# Designing a helical minibinder for a TetR family regulator

The target was a TetR family transcriptional regulator from Actinomycetes. Its binding site was mostly helical, with both hydrophobic and charged side chains.

Target sequence: MMRTRAMVVQTAADLLLERGVAAVTIEAVVQRSGVARSTIYRHWPTRGDVVAAAFTHLMPPSHEPPERGDVRQRLRAVVLPKAEEMSSHQYVALLPSLLNEAARDPELRKVHAQFVNLQQAPLSRVLTEAIDAGELPENLDVDEACAELLGPVLFLRVIIGRQIDPGFAPRLIDAFVSRHGAKGN

Starting binder sequence: SMSLSQLINQLQFLRKLFLAHVRFVEDDAERRADDDDGDDAERRAADEIADVKRHFRAYAMRLIEDYLS

The predicted pose of the binder on its target:
Amino acid sequence: MMRTRAMVVQTAADLLLERGVAAVTIEAVVQRSGVARSTIYRHWPTRGDVVAAAFTHLMPPSHEPPERGDVRQRLRAVVLPKAEEMSSHQYVALLPSLLNEAARDPELRKVHAQFVNLQQAPLSRVLTEAIDAGELPENLDVDEACAELLGPVLFLRVIIGRQIDPGFAPRLIDAFVSRHGAKGN
Amino acid sequence: SMSLSQLINQLQFLRKLFLAHVRFVEDDAERRADDDDGDDAERRAADEIADVKRHFRAYAMRLIEDYLS
């Protein structure tokens, strides 16, 4: 029961790492794990659910942002670990594969959207709290701000395929605060 | 196969990432332009933006080709 779910997730994660997102099918997981198709479908009704579970398995735990500190400090607490994660973790090599499959497969587009939401949630909370505290403009669009703070990291690693140098994320945060944090001078 | 709506959504997502990156490069260059250490921050920013544009176009063309196939 619990052991069977762990076997399926591990098998899917192994397939992801070895062959990419396109290789993770229910059939491939059945063949490699020996777990019955009906058992897999009961817990993961779609291929997308299996792929999402495998990605979650490979991802490091999220860090909770600090409850205290000014907006710059709290942004650093969320953005810097994310940039380091994207520099070093094995799942990052799979992100171009997921983006390409999301263009072709509605189930994998859902997985991509779920991934984005999970990655943004701590950052969205910091931004919303900073707006409420008057540290950022009341009219700041939180989704656009997330794109400003995470977009360049995603673009470099996933679209271009470049390493992120240690100074990049600090400069990204500084640029964001300089652009939007006028009253926190 | 990808629908036209899915293509448009993917291109809009890609454009959002691209614009966020260009904005950062421009803002970072402006902050560093006050540095008198002999850095050619403005030229490096222009070169980076040109490179980013090339990658954006290549990726967008792949999405369009996948749609048409």

All structures and outcomes here were computed predictions, and none was checked by experiment.

The binder met the target through two helices. It had 69 residues, so any higher residue number below belongs to the target. Each mutant was made from the best design so far, called the template.

## The charged rim and neighboring contacts

Incorporating aspartate 27 to glutamate and arginine 32 to asparagine was predicted to reduce affinity greatly. In the template, binder Asp27 formed a salt bridge with target Arg179, while Arg32 lay near the like charge of Arg171. Removing that repulsion might have seemed helpful, but the mutant could not be placed reliably on the target, leaving the loss unexplained.

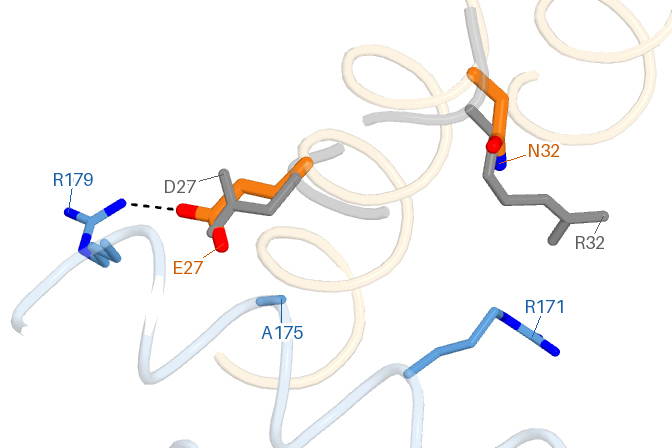
Aspartate 27 to glutamate and arginine 32 to asparagine, with old side chains gray, new ones orange, and target Arg171, Ala175 and Arg179 blue. Here and below, any dashes link polar atoms that lie close in one sampled model; a bond that most other predictions lack is treated as absent in the text.

The mutant combining methionine 2 to tryptophan, tyrosine 59 to isoleucine and aspartate 66 to tryptophan showed greatly reduced predicted binding. Of the original residues, only Tyr59, on the second helix, touched the target steadily, at Ile159. Losing its ring may have mattered, but no dependable bound structure emerged, and the tryptophans could also have been responsible.

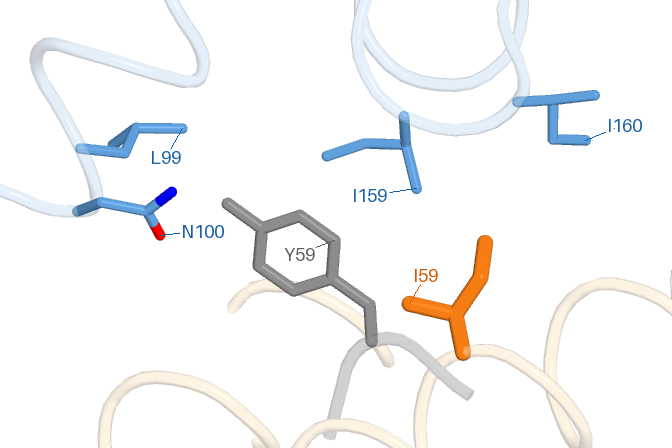
Tyrosine 59 to isoleucine, with target Leu99, Asn100, Ile159 and Ile160.

In the modelled complex, the arginine 31 to tyrosine mutant bound far less favorably than the template. Binder Arg31 had rested against target Asp174, and with tyrosine the binder's placement became uncertain. A flexible, positive side chain probably suited this acidic neighbor better than a rigid, neutral ring.

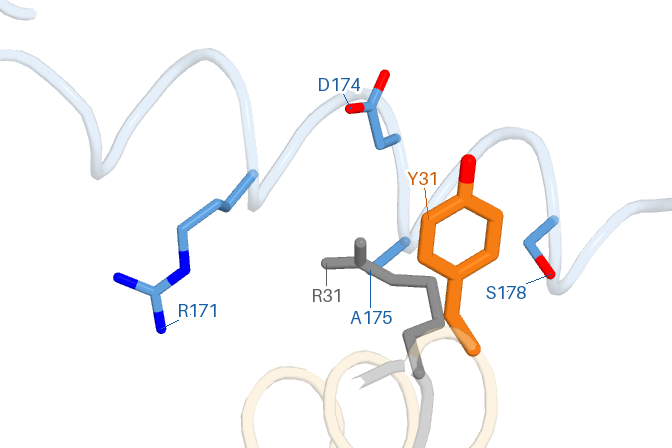
Arginine 31 to tyrosine, with target Arg171, Asp174, Ala175 and Ser178.

With alanine 20 to arginine and arginine 23 to lysine, the binder's predicted hold loosened sharply. Binder Ala20 had sat against target Pro152, while Arg23 paired with Glu148 and lay alongside Arg179. Lysine kept the charge at position 23, whereas arginine added both bulk and charge at 20. No convincing complex remained to separate their effects.

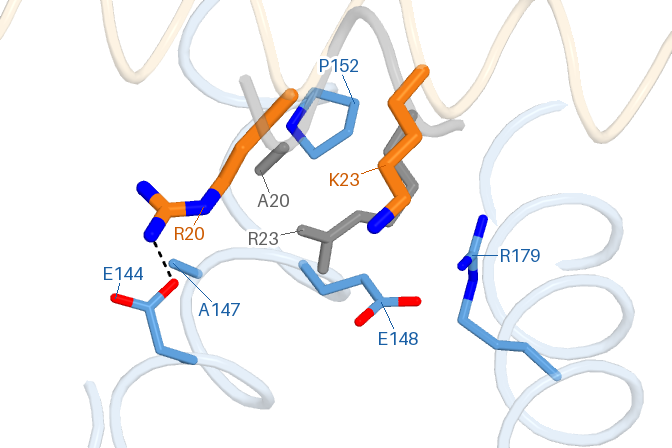
Alanine 20 to arginine and arginine 23 to lysine, with target Glu148, Pro152 and Arg179.

## The start and middle of the first helix

Incorporating glutamine 6 to glycine was predicted to boost affinity greatly. Binder Gln6 had only grazed target Ala103, and Gly6 lightly brushed Asn100 and Ala103. Farther along, binder Leu17 gained contact with Ile159. Glycine usually destabilizes a helix, but removing the side chain may have let this one settle better against the target. This mutant became the template.

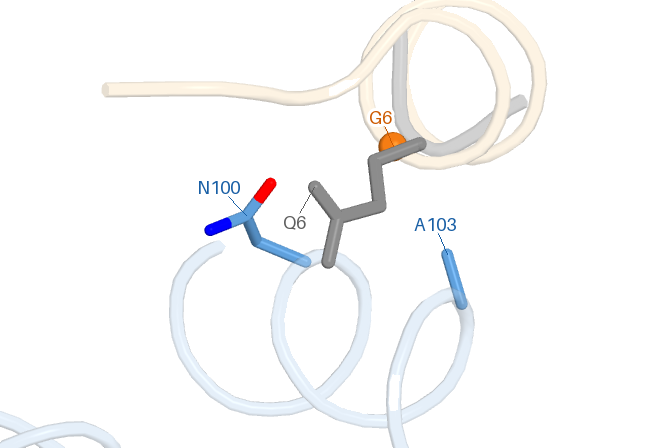
Glutamine 6 to glycine near target Asn100 and Ala103, with the old binder laid onto the new pose.

The mutant carrying leucine 14 to arginine and histidine 21 to glutamine showed much weaker predicted binding. Binder Leu14 had touched target Ile159, and His21 had nestled among Pro152, Phe155, Leu156 and Phe168. The mutant had no reliable bound arrangement. Either adding a charge or removing a ring could have matched this hydrophobic surface poorly.

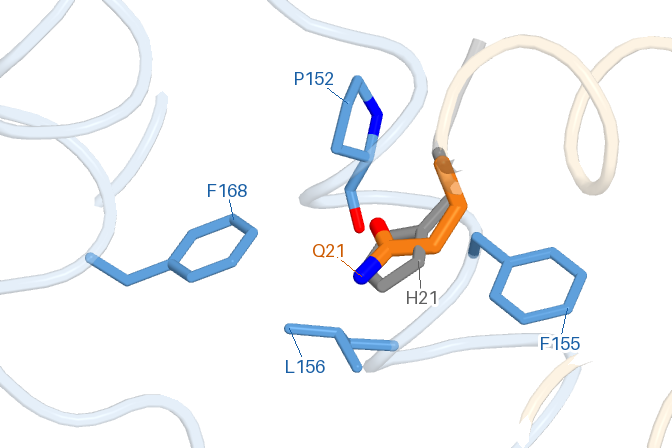
Histidine 21 to glutamine, laid onto the earlier design's pose, with target Pro152, Phe155, Leu156 and Phe168.

In the computed complex, the mutant with only alanine 20 to arginine bound far less favorably than the template. Binder Ala20 had lain against target Gly151 and Pro152, whereas Arg20 met Ala147 and formed a salt bridge with Glu144. The new ion pair apparently did not make up for the close packing that was lost.

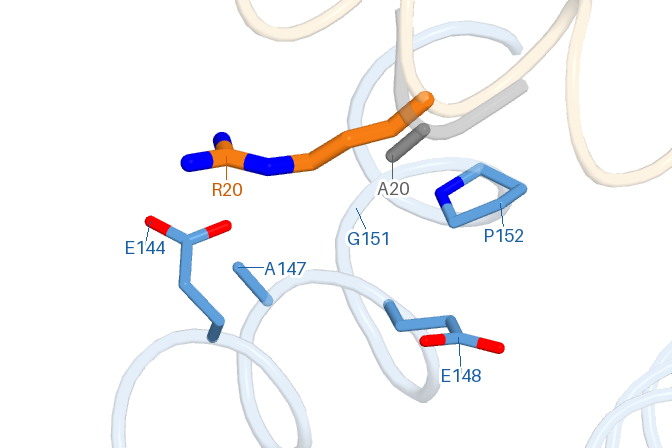
Alanine 20 to arginine, with target Glu144, Ala147, Gly151 and Pro152.

With asparagine 9 to alanine and alanine 20 to leucine, the predicted hold tightened. Position 9 only skimmed target Leu99 and Ala103, before and after. Leu20 packed against Ala147 and Glu148 instead of Gly151 and Pro152. Binder Lys16 gained a salt bridge with Glu144, while Arg23 lost its packing against Glu148. Leucine may have supplied nonpolar bulk while leaving Glu144 to the lysine, although neither substitution was tested alone. Both were carried forward.

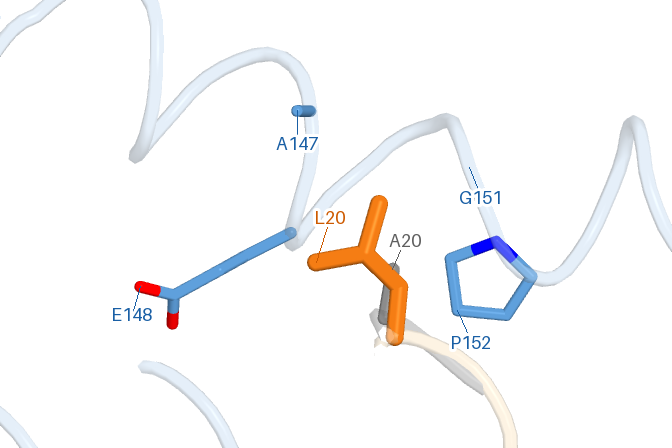
Alanine 20 to leucine, with target Ala147, Glu148, Gly151 and Pro152.

## Around target Phe155 and Phe168

Incorporating serine 5 to proline, histidine 21 to tyrosine and tyrosine 59 to glutamate left predicted affinity about the same. Binder Pro5 touched target Ala103 but lacked serine's hydrogen bond to its backbone. Tyr21 kept histidine's neighbors, Glu59 still met Ile159, and Leu20 gained contact with Pro152. Small gains and losses may have cancelled, and the template stayed.

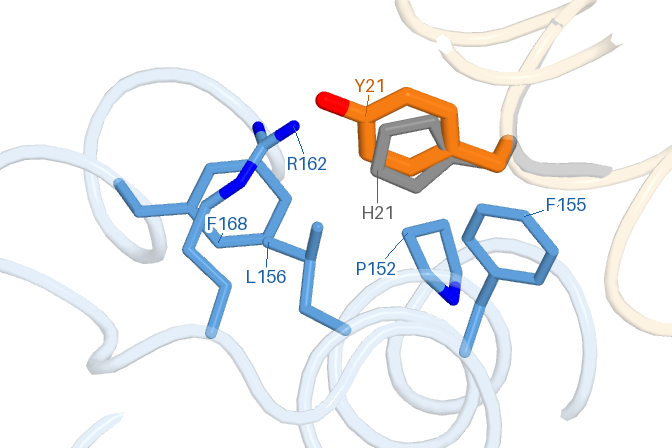
Histidine 21 to tyrosine, with target Pro152, Phe155, Leu156 and Phe168.

The mutant with lysine 16 to histidine, phenylalanine 18 to isoleucine and phenylalanine 24 to methionine showed greatly reduced predicted binding. At binder position 16, the salt bridge to target Glu144 became a hydrogen bond. Ile18 still touched Phe155, and Met24 kept Phe168, Arg171 and Leu172 but lost Ala175. Elsewhere, binder Leu17 lost Ile159, Phe13 gained Leu154, and Glu48 switched partners from Arg162 to Arg171. The missing charge and aromatic rings were all plausible causes.

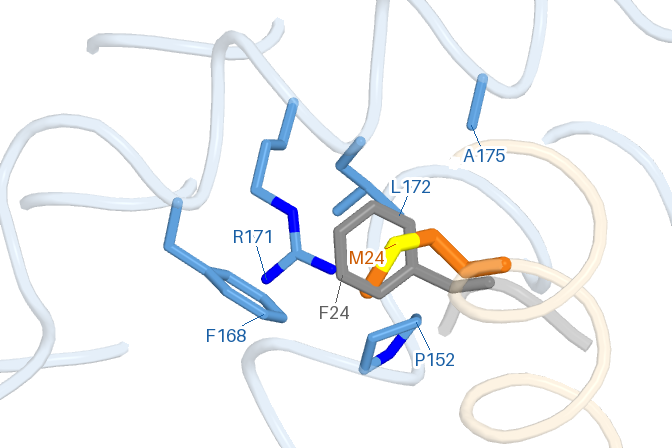
Phenylalanine 24 to methionine, with target Phe168, Arg171, Leu172 and Ala175.

When modelled with the target, the mutant combining leucine 17 to threonine, histidine 21 to tyrosine and valine 52 to alanine bound more favorably than the template. Binder Leu17 had covered target Gly151, Leu154, Phe155 and Ile159, whereas Thr17 kept only Phe155. Binder Phe13, a helical turn away, now reached Leu95, Leu154 and Val158, suggesting that a smaller neighbor made room for its ring. Tyr21 occupied histidine's pocket, and Ala52 still touched Phe155. The gain could not be assigned to one substitution, and all three entered the template.

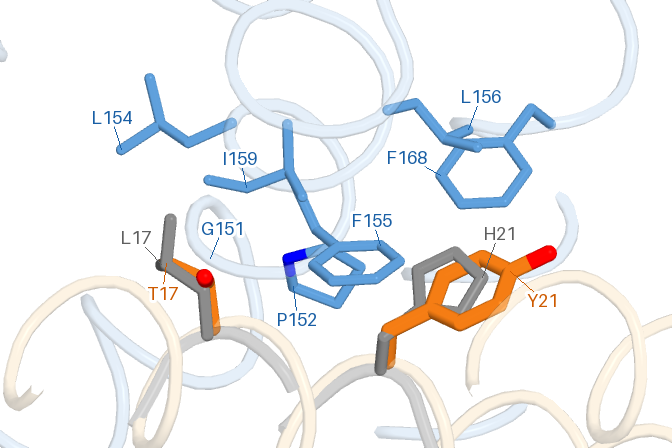
Histidine 21 to tyrosine and leucine 17 to threonine, with target Pro152, Leu154, Phe155, Ile159 and Phe168.

## Along the first helix and its polar flanks

With methionine 2 to leucine, aspartate 27 to glutamate and arginine 62 to histidine, the predicted hold was essentially unchanged. Binder Leu2 made fuller contact with target Asn100, Glu27 preserved the bridge to Arg179, and His62 gave up a faint contact with Ile159. Binder Tyr21 added a hydrogen bond to Arg162, and Arg31 and Arg32 settled against Ala175 and Arg171, respectively. These additions brought no clear benefit, so the template was retained.

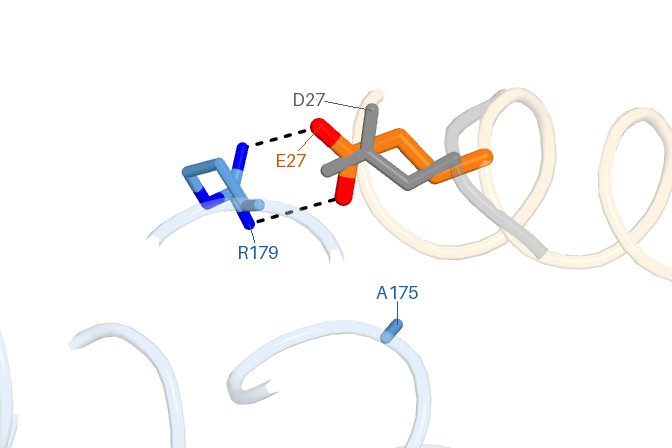
Aspartate 27 to glutamate, with target Ala175 and Arg179.

Incorporating leucine 20 to methionine did not appreciably alter predicted affinity. Binder Met20 kept target Ala147, Glu148 and Pro152, and both it and Thr17 reached Gly151. However, binder Phe13 lost Leu95, and Asp28 no longer packed against Arg171. The two similarly sized nonpolar side chains seemed interchangeable, and leucine stayed.

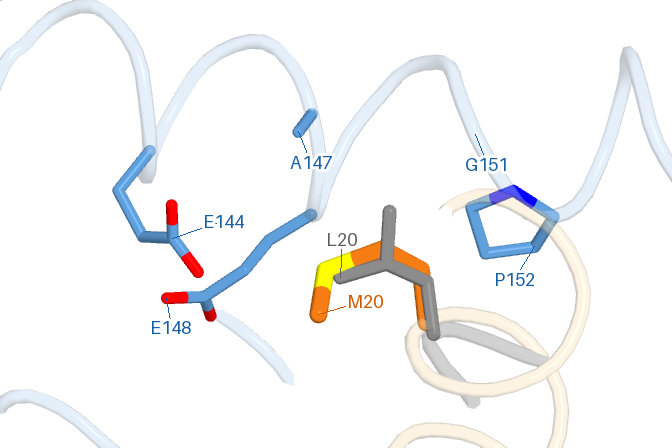
Leucine 20 to methionine, with target Ala147, Glu148, Gly151 and Pro152.

The mutant with glycine 6 to asparagine and tyrosine 21 to phenylalanine showed reduced predicted binding. Binder Phe21 kept tyrosine's packing partners. Asn6 pressed against target Asn100, and binder Gln10 gained hydrogen bonds to Asn100 and the Pro96 backbone, but Ser5 lost its hydrogen bond and packing with Ala103, and Phe13 lost Leu95. A side chain at position 6 may have shifted this end of the helix, consistent with glycine's advantage over glutamine, though the missing hydroxyl at 21 could also have contributed.

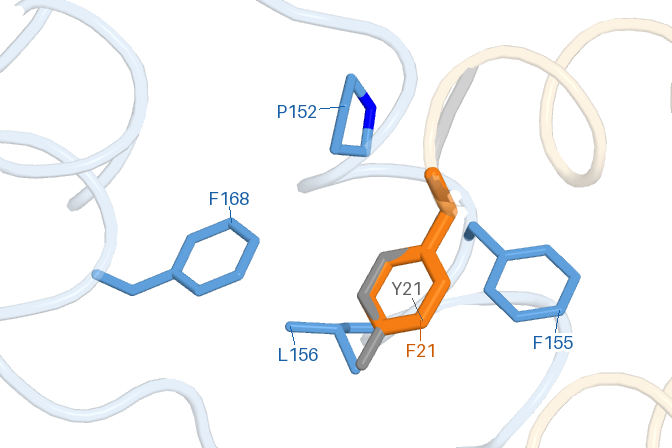
Tyrosine 21 to phenylalanine, with target Pro152, Phe155, Leu156 and Phe168.

In the modelled complex, the mutant with leucine 20 to lysine and aspartate 27 to glutamate bound about as favorably as the template. Unlike arginine earlier, binder Lys20 kept contact with target Pro152, as well as Ala147 and Glu148, probably through its hydrocarbon stem. It also paired with Glu144, while binder Lys16 and Arg23 lost their bridges to Glu144 and Glu148. Glu27 still paired with Arg179. The exchanges apparently balanced, and neither substitution was kept.

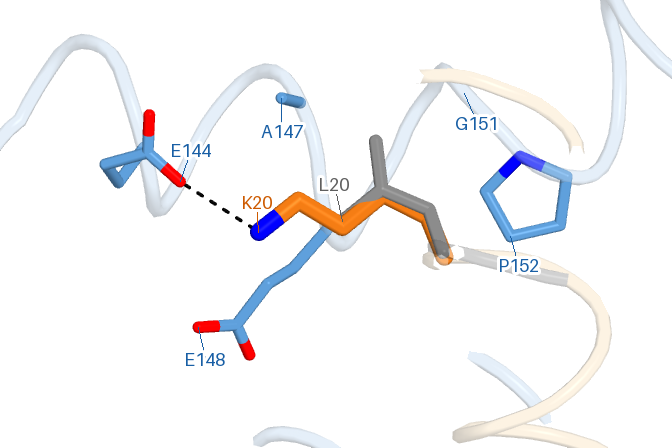
Leucine 20 to lysine, with target Glu144, Ala147, Glu148 and Pro152.

With arginine 31 to histidine and aspartate 51 to glutamine, the predicted hold stayed much the same. Binder His31 lost arginine's contact with target Asp174 and only brushed Ser178. Gln51 replaced a salt bridge to Arg162 with a hydrogen bond. Neither charge seemed essential, so tyrosine's earlier penalty at 31 may have owed more to bulk than to lost charge. The template remained.

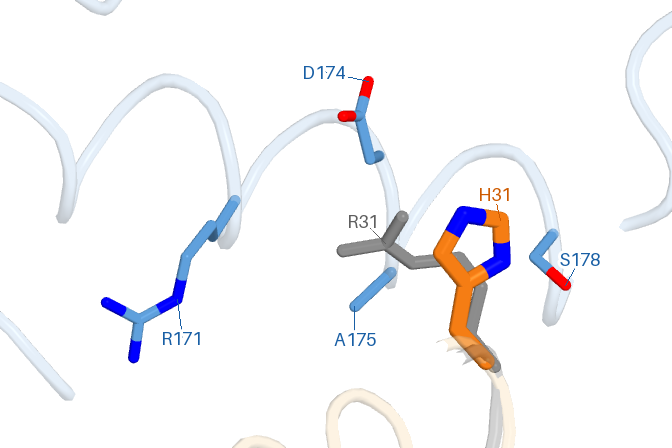
Arginine 31 to histidine, with target Arg171, Asp174, Ala175 and Ser178.

Incorporating arginine 23 to histidine was predicted to leave affinity about the same. Binder Arg23 had been attracted to target Glu148 but lay close to the positive Arg179. His23 gave up the salt bridge and hydrogen-bonded to Arg179, while binder Arg31 and Arg32 gained contact with Ala175 and Arg171. Losing an attraction and a repulsion together plausibly evened out, and arginine stayed.

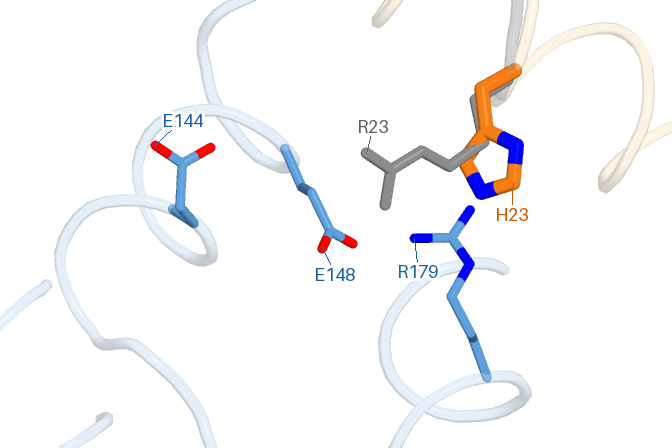
Arginine 23 to histidine, with target Glu144, Glu148 and Arg179.

## The whole interface

The best design carried glutamine 6 to glycine, asparagine 9 to alanine, leucine 17 to threonine, alanine 20 to leucine, histidine 21 to tyrosine and valine 52 to alanine. It was predicted to bind far better than the starting binder, and its interface was modelled with confidence.

Final binder sequence: SMSLSGLIAQLQFLRKTFLLYVRFVEDDAERRADDDDGDDAERRAADEIADAKRHFRAYAMRLIEDYLS

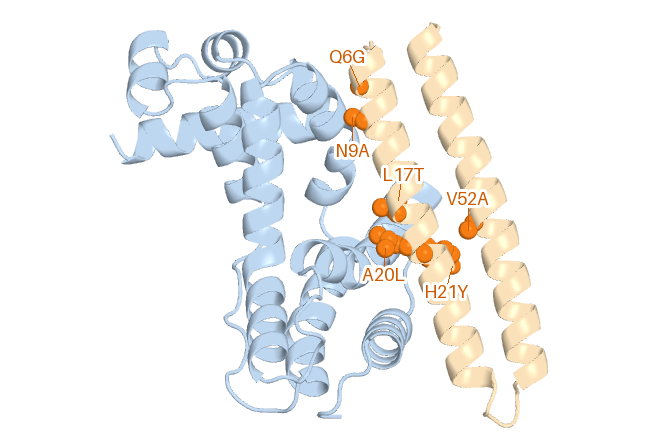
The final complex, with the target pale blue, the binder pale orange, and side chains that differ from the start as orange spheres.

The predictions favored a largely hydrophobic face on the binder's first helix. Phe13 spread across target Leu95, Leu99, Leu154, Val158 and Ile159, Tyr21 sat among Pro152, Phe155, Leu156 and Phe168, and Phe24 reached from Phe168 to Ala175. Binder Leu14, Phe18, His55 and Tyr59 lent support. Glycine was favored at 6, as were smaller residues at 9, 17 and 52, though those were tested only in combinations. Position 20 suited leucine, methionine or lysine lying along target Ala147, Glu148 and Pro152.

Around this core, binder Lys16, Arg23, Asp27, Asp28 and Asp51 met opposite charges, but several of these bridges could be traded at little predicted cost. The predictions argued against arginine at 20, tyrosine at 31 and glutamine at 6. Less certainly, because the substitutions came in groups, they also disfavored asparagine at 6, arginine at 14 and the loss of rings at 18, 21 and 24.